# A minibinder against a DUF4402 domain-containing protein

Target, a DUF4402 domain-containing protein from a Nitrosomonadales bacterium: MSYSQPQQITYTTGAITTTAAAVTLPIRGPKGKQGRLRDVIARCTTAHVLGSTPTELKIGLSGTLTAYGDFLPAAMAASTATTLTDLPGASVLGTTVIPADTVVLLTTVANATGSPAGVITYDVIIDWF

Starting binder: MDEKERLLRVTIPLMIKGQPLTVQITQPAEPGSPEEQQQQQQELYRENRDDLEEFYDDFFKDL

In silico complex, binder last:
């Protein structure tokens, strides 16, 4: 049915400790709807301290984990939030259409080297139309 | 706001193989009485919760 209203969906992860193992979360839009990534927000509950490698959230497909975006939170004070900027040339925020019925993967990385710290919750905002 | 419409907003908390995921869905409401709009909200929640639970059950059953 093509008459259903457009939906904006925010996918909010649980708290992700930066030193924990990588997390992969599949998400999907409403049946038959295409999507566009509108925004990604990092929310720190515990201050985010960068280690030797970047903290990273990838948004994409099983064959290309960054197909829809690659986001690197900066160091952040506890109890703050910021909108993340996609890496230059790595994705097409707001312009690439996610095909209908596509499983999208949200993928974090483990960051254990160089004394990283922090607990981050991500909000991923997608318009489905 | 000249573009202000009544919005339905539902929040569906999920636990996906030990990982929390909260899905917040926002869409325009159809016109109607307060009772009809409450019904729209309940239907939006129920339909999407059922769809998401089925999706994750199927997804992880094959893994």
């Amino acid at each position: 049915m093509s008459y259903s209203q457009p939906q904006q969906i925010t996918y909010t992860t649980g708290a992700i400790t930066t030193t924990a193992a990588a997390v992969t979360l599949p998400i999907r839009g409403p049946k038959g709807k295409q999507g566009r990534l509108r925004d990604v927000i990092a929310r720190c509950t515990t201050a985010h301290v960068l280690g030797s490698t970047p903290t990273e959230l990838k948004i994409g497909l099983s064959g290309t984990l960054t197909a829809y975006g690659d986001f690197l939170p900066a160091a952040m004070a506890a109890s703050t939030a910021t909108t993340l900027t996609d890496l230059p040339g790595a994705s097409v925020l707001g312009t690439t259409v996610i095909p209908a019925d596509t499983v999208v993967l949200l993928t974090t990385v483990a960051n254990a080297t160089g004394s990283p710290a922090g607990v981050i919750t991500y909000d991923v905002i997608i318009d489905w139309f | 706001m000249d573009e202000k419409e009544r919005l339905l907003r539902v929040t569906i908390p999920l636990m996906i193989k030990g990982q929390p995921l909260t899905v917040q869905i926002t869409q325009p409401a159809e016109p109607g009485s307060p009772e009809e709009q409450q019904q729209q909200q309940q239907e939006l929640y129920r339909e999407n919760r059922d769809d998401l639970e089925e999706f994750y059950d199927d997804f992880f059953k094959d893994l």

The site has two parts. The binder's second strand pairs with the target's N-terminal strand, with backbone hydrogen bonds from binder P20, T22, Q24 and T26 to target G14, T12, T10 and Q8, respectively. Nearby, the binder's helix brings the aromatic residues F55, Y56, F59 and F60 against a patch around target P26.

All structures and changes in binding described here are a model's predictions, not measurements. Each round mutates the reference, the best binder so far, and is compared with it.

## Round 1: I16V and L21W

In the binder's first strand, I16 grazes target L25, while L21 in the second rests on target Y11. With both mutations, the model finds binding less likely, so the starting design remains the reference.

V16 packs against target L25. W21 leaves target Y11 for T12, T13, L25 and L106, and binder Q19 and P20 lose their packing. The bulky indole may displace its neighbors, though the mutations are not tested separately.

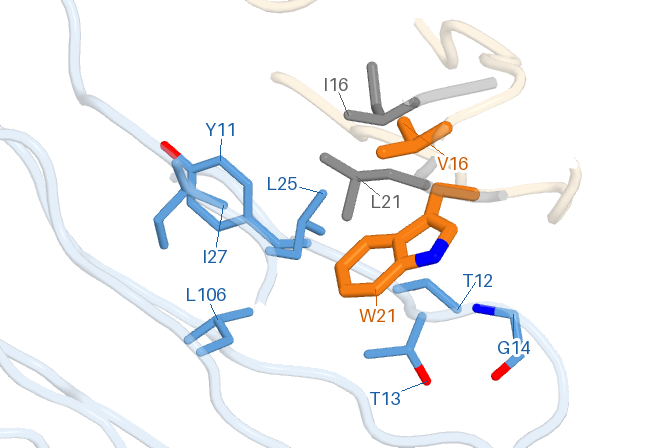
L21W and I16V near target Y11, T13 and L25, with old side chains gray, new ones orange and target residues blue. Here and below, any dashes link polar atoms that lie close in one sampled model; only those that persist from model to model count as bonds in the text.

## Round 2: Q24I and I25V

Binder Q24 pairs through its backbone with target T10, and I25 packs against target Q7 and I9. This variant is more likely to bind, by the model, and becomes the reference.

I24 and V25 keep the same partners, so the contacts do not explain the gain. Isoleucine's strand preference or valine's smaller size could contribute.

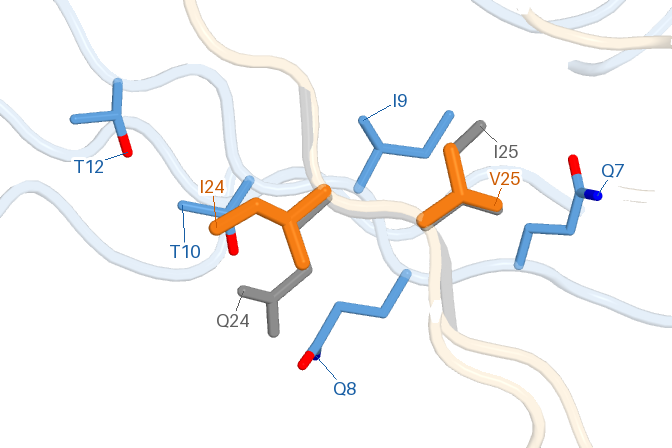
I25V and Q24I beside target Q7, I9 and T10.

## Round 3: L21H and T26N

Binder L21 lies against target Y11, and T26 makes a backbone hydrogen bond with target Q8. The model rates the variant far less likely to bind, and it is dropped.

N26 keeps its bond. H21 leaves target Y11, hydrogen-bonds to the backbone of target T12 and T13, and packs against T13 and L25. Binder Q19 loses its packing, and P20 its bond to target G14. As with tryptophan, a ring at position 21 may unsettle this end of the pairing, although asparagine's weak strand preference could also matter.

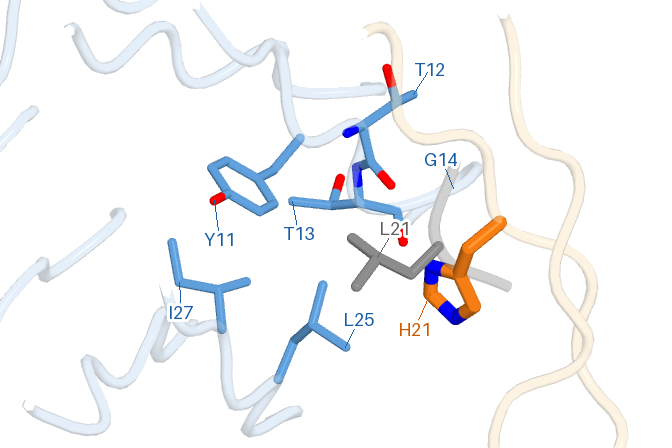
L21H among target Y11, T12, T13 and L25.

## Round 4: P28R and F59Y

Binder P28, at the end of the second strand, brushes target Q5 and P6, while F59 in the helix contacts target P26 and V103. Binding becomes more likely in the model, and both mutations join the reference.

R28 only skims target Q5, and Y59 keeps the phenylalanine's partners. Elsewhere, binder Q27 gains packing with target Q5, and binder E47 a hydrogen bond to target S2. Removing proline may free the strand's end, or the tyrosine hydroxyl may suit the edge of the patch.

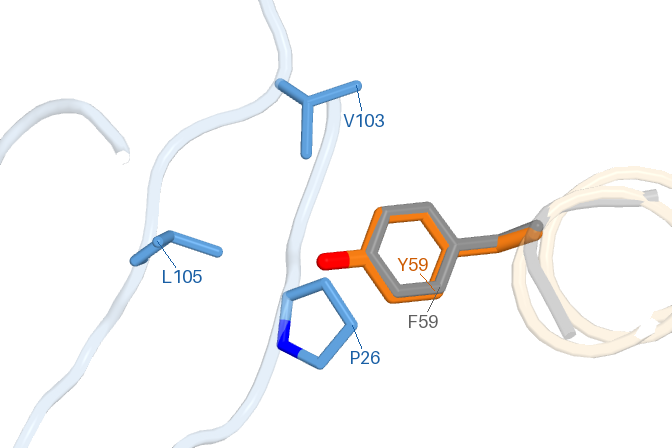
F59Y beside target P26, V103 and L105.

## Round 5: T22I and E30R

Binder T22 pairs with target T12, and the loop residue E30 touches target M1. The predicted likelihood of binding is about the same, so the reference stands.

I22 keeps the backbone bond, which needs no particular side chain. R30 gives up target M1 and just reaches Q5, suggesting that the loop contact matters little.

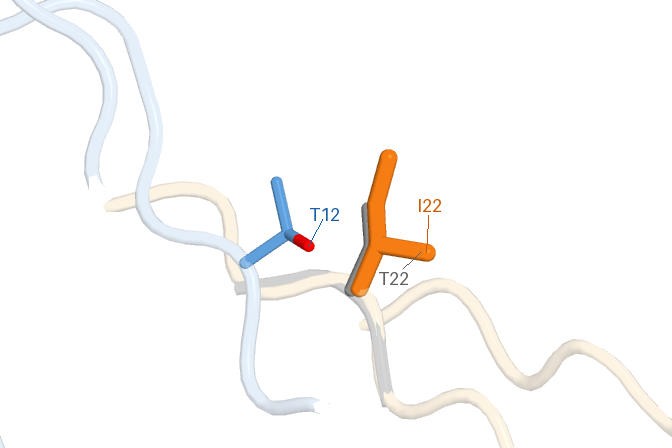
T22I next to target T12.

## Round 6: K4H and D57R

Neither K4, near the binder's N-terminus, nor D57 in its helix has steady contact with the target. The model finds binding about as likely as before, and neither mutation is kept.

Both replacements also lack stable contacts, which may explain why even a charge reversal is tolerated. The bond from binder E47 to target S2 disappears at no evident cost.

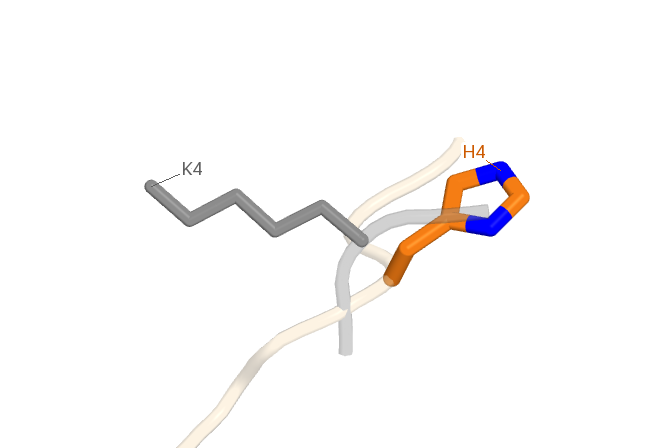
K4H, with no target residue close enough to be drawn.

## Round 7: K4H and T22I

Binder K4 has no regular partner, whereas T22 bonds to the backbone of target T12. Predicted binding is essentially unchanged, as is the reference.

H4 finds no partner, and I22 preserves the pairing. Threonine and isoleucine are both β-branched, so either probably suits the strand.

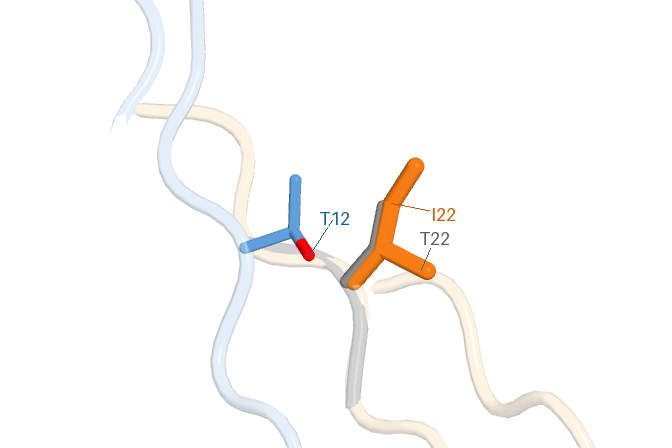
T22I alongside target T12.

## Round 8: V23A and Y56N

Binder V23 packs against target Y11. In the helix, Y56 both rests on target P26 and hydrogen-bonds to its backbone. By the model, this variant is less likely to bind, and it is set aside.

A23 still touches target Y11, but N56 has no steady contact, and binder Y59 loses target P26 and V103. Binder Q27 shifts its hydrogen bond from target Q7 to Q5, while binder I16 and L44 pick up target P26 and Q7, respectively. Losing the ring at 56 plausibly loosens the aromatic cluster, though the smaller alanine may share responsibility.

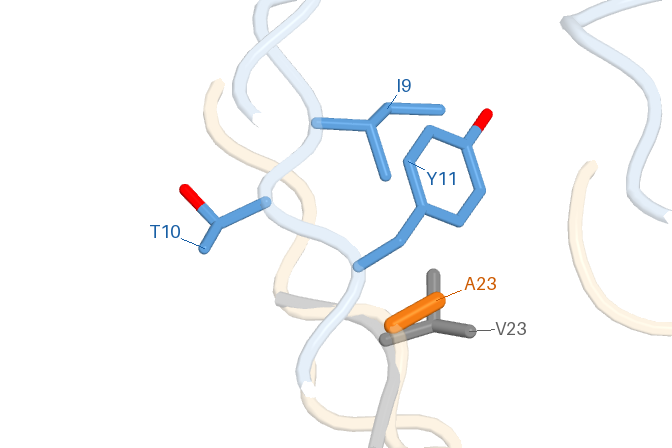
V23A near target I9, T10 and Y11.

## Round 9: T22I and Q41L

Binder T22 pairs with target T12, while Q41 in the helix makes no lasting contact. The variant is about as likely to bind, by the model, and is not adopted.

I22 holds the backbone bond. L41 does not engage the target, so its hydrophobic surface apparently goes unused.

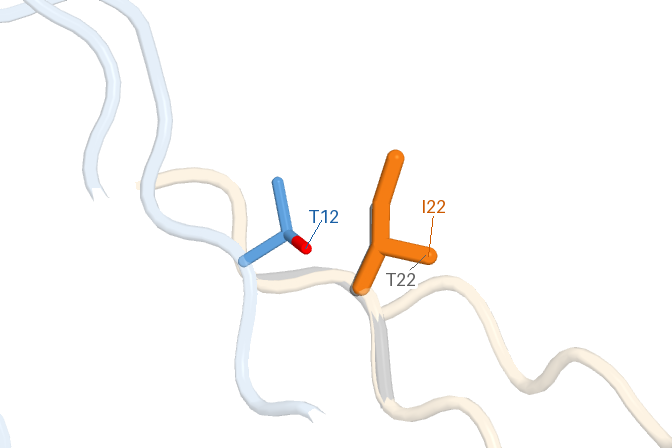
T22I opposite target T12.

## Round 10: I16V and E30R

In the reference, binder I16 packs against target L25, and E30 against target M1. The model sees no real change in the likelihood of binding, and the reference stays.

V16 still reaches target L25, so the extra carbon of isoleucine seems dispensable. R30 makes only a glancing contact with target S2.

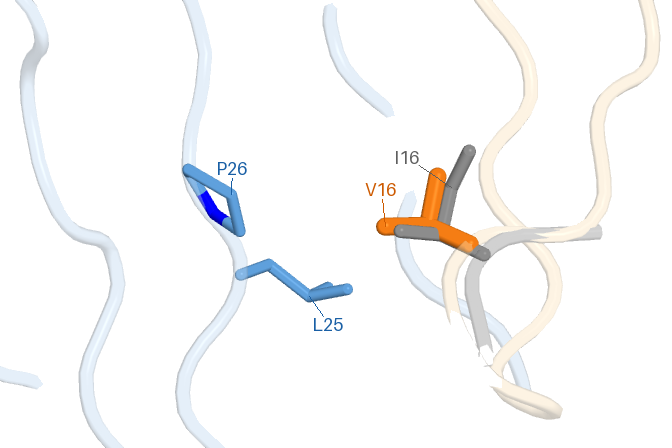
I16V beside target L25 and P26.

## Round 11: E5D and T22I

The binder's loop residue E5 has no steady partner, and T22 hydrogen-bonds to target T12. Predicted binding stays level, so neither mutation is retained.

D5 keeps the negative charge and remains unengaged, while I22 maintains the pairing. The bond between binder E47 and target S2 again proves expendable.

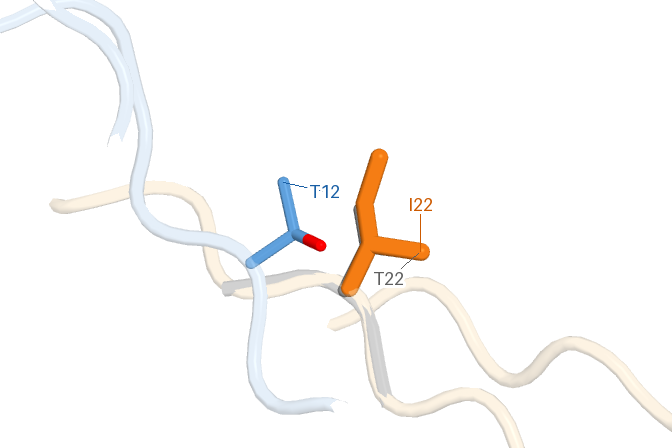
T22I adjacent to target T12.

## Round 12: E3H and E30R

Both glutamates sit in binder loops, E3 without stable contacts and E30 against target M1. The model judges binding neither more nor less likely, leaving the reference in place.

H3 gains no steady contact, and R30 brushes target M1 and Q5. Arginine's shifting partners across rounds suggest that it has no defined pocket.

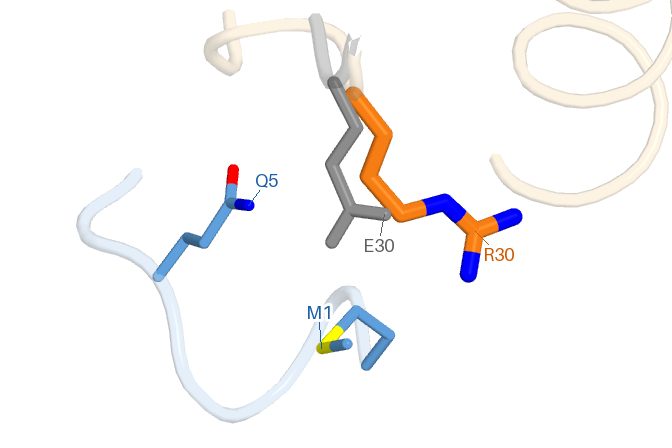
E30R near target M1 and Q5.

## Round 13: I16V and T22I

Binder I16 contacts target L25, and T22 pairs with target T12. The likelihood of binding holds steady in the model, and the reference is retained.

Both interactions persist, and binder L21 takes over from Q19 in packing against target L25. Since I16V is tolerated here and in round 10, L21W is the likelier cause of the decline in round 1.

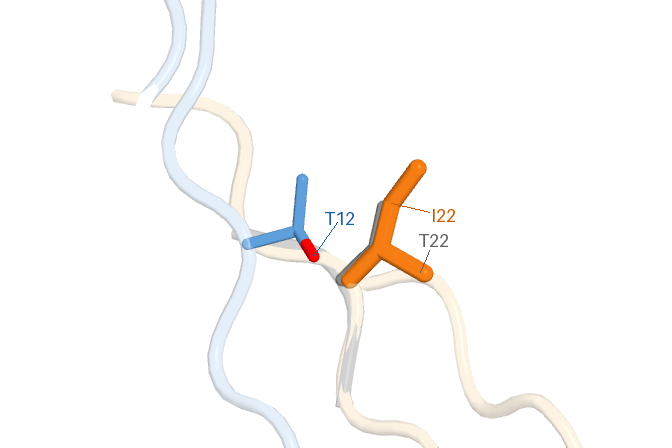
T22I across from target T12.

## Round 14: L52F and Y59F

In the binder's helix, L52 has no steady target contact, while Y59 packs against target P26 and V103. The pair makes binding less likely, by the model, and is discarded.

F52 reaches target Y11, F59 keeps the tyrosine's partners, and binder E47 loses its bond to target S2, a loss tolerated before. The new ring may crowd the interface, or the hydroxyl at 59 may matter. The latter would fit round 4, but neither round isolates it.

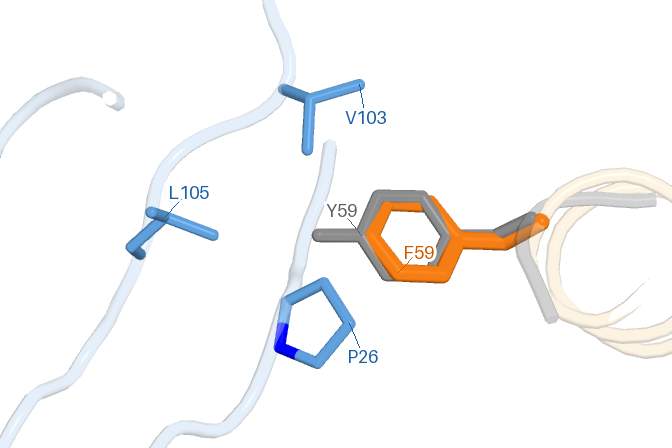
Y59F next to target P26, V103 and L105.

## Round 15: I24Q and V25A

Binder I24 pairs with target T10, and V25 packs against target Q7 and I9. The model considers this variant about equally likely to bind, and the reference does not change.

Q24 keeps the backbone bond, while A25 contacts only target I9. Binder N48 replaces Q27 as the hydrogen-bond partner of target Q7. Restoring glutamine has no evident cost, hinting that the gain in round 2 comes from a smaller residue at 25.

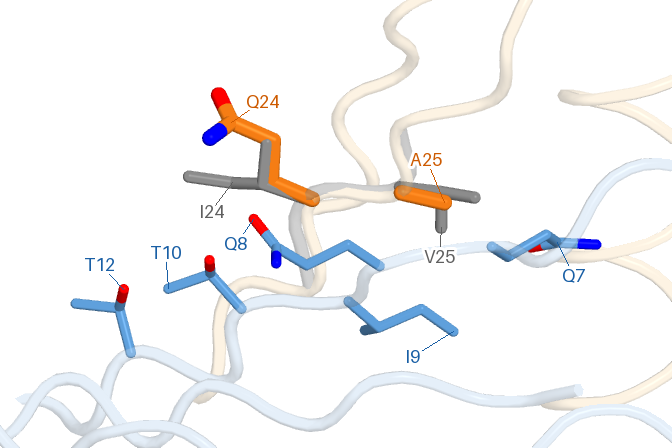
I24Q and V25A beside target Q7, I9 and T10.

## Round 16: E3F and I24T

Binder E3 has no regular target partner, and I24 bonds to the backbone of target T10. Predicted binding is again much the same, and the mutations are not kept.

F3 stays unengaged and T24 preserves the bond, consistent with position 24 contributing mainly its backbone.

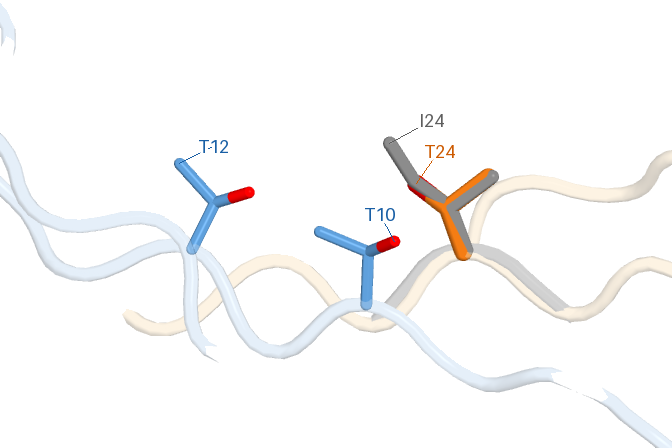
I24T near target T10 and T12.

## The resulting design

The best design comes from round 4 and carries Q24I, I25V, P28R and F59Y. By the model, it is far more likely to bind than the starting design, and its interface is predicted with confidence.

Sequence: MDEKERLLRVTIPLMIKGQPLTVIVTQRAEPGSPEEQQQQQQELYRENRDDLEEFYDDYFKDL

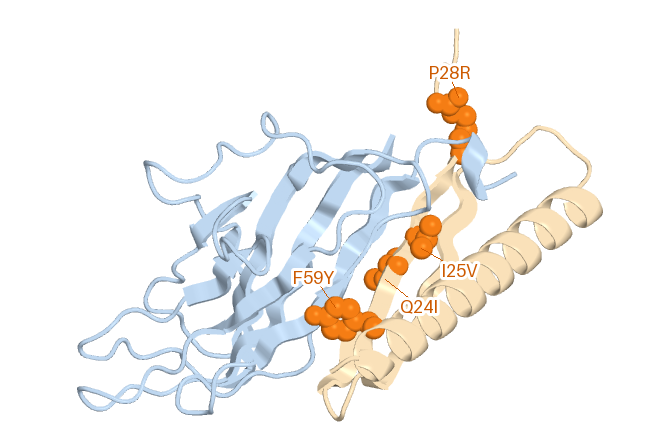
The final complex, with the target pale blue, the binder pale orange and side chains that differ from the start as orange spheres.

## What the target wants from a binder

The predictions favor an intact strand pairing from binder positions 20, 22, 24 and 26 to target G14, T12, T10 and Q8. Positions 22 and 24 accept both polar and hydrophobic side chains. Between the paired positions, modest aliphatic residues appear to suit: leucine at 21 and valine at 23 against target Y11, and valine or alanine at 25 against target I9. Isoleucine or valine at binder 16 covers target L25.

They also favor an aromatic cluster at binder 55, 56, 59 and 60 around target P26. Tyrosine at 56 supplies both packing and a hydrogen bond. Tyrosine at 59 and arginine at 28 are favored as a pair.

The changes to avoid, each tested only alongside another mutation, are tryptophan or histidine at 21, asparagine at 26, V23A with Y56N, and L52F with Y59F. Extra contacts alone do not ensure better predicted binding, and the substitutions tried at binder 3, 4, 5, 30, 41 and 57 make little apparent difference.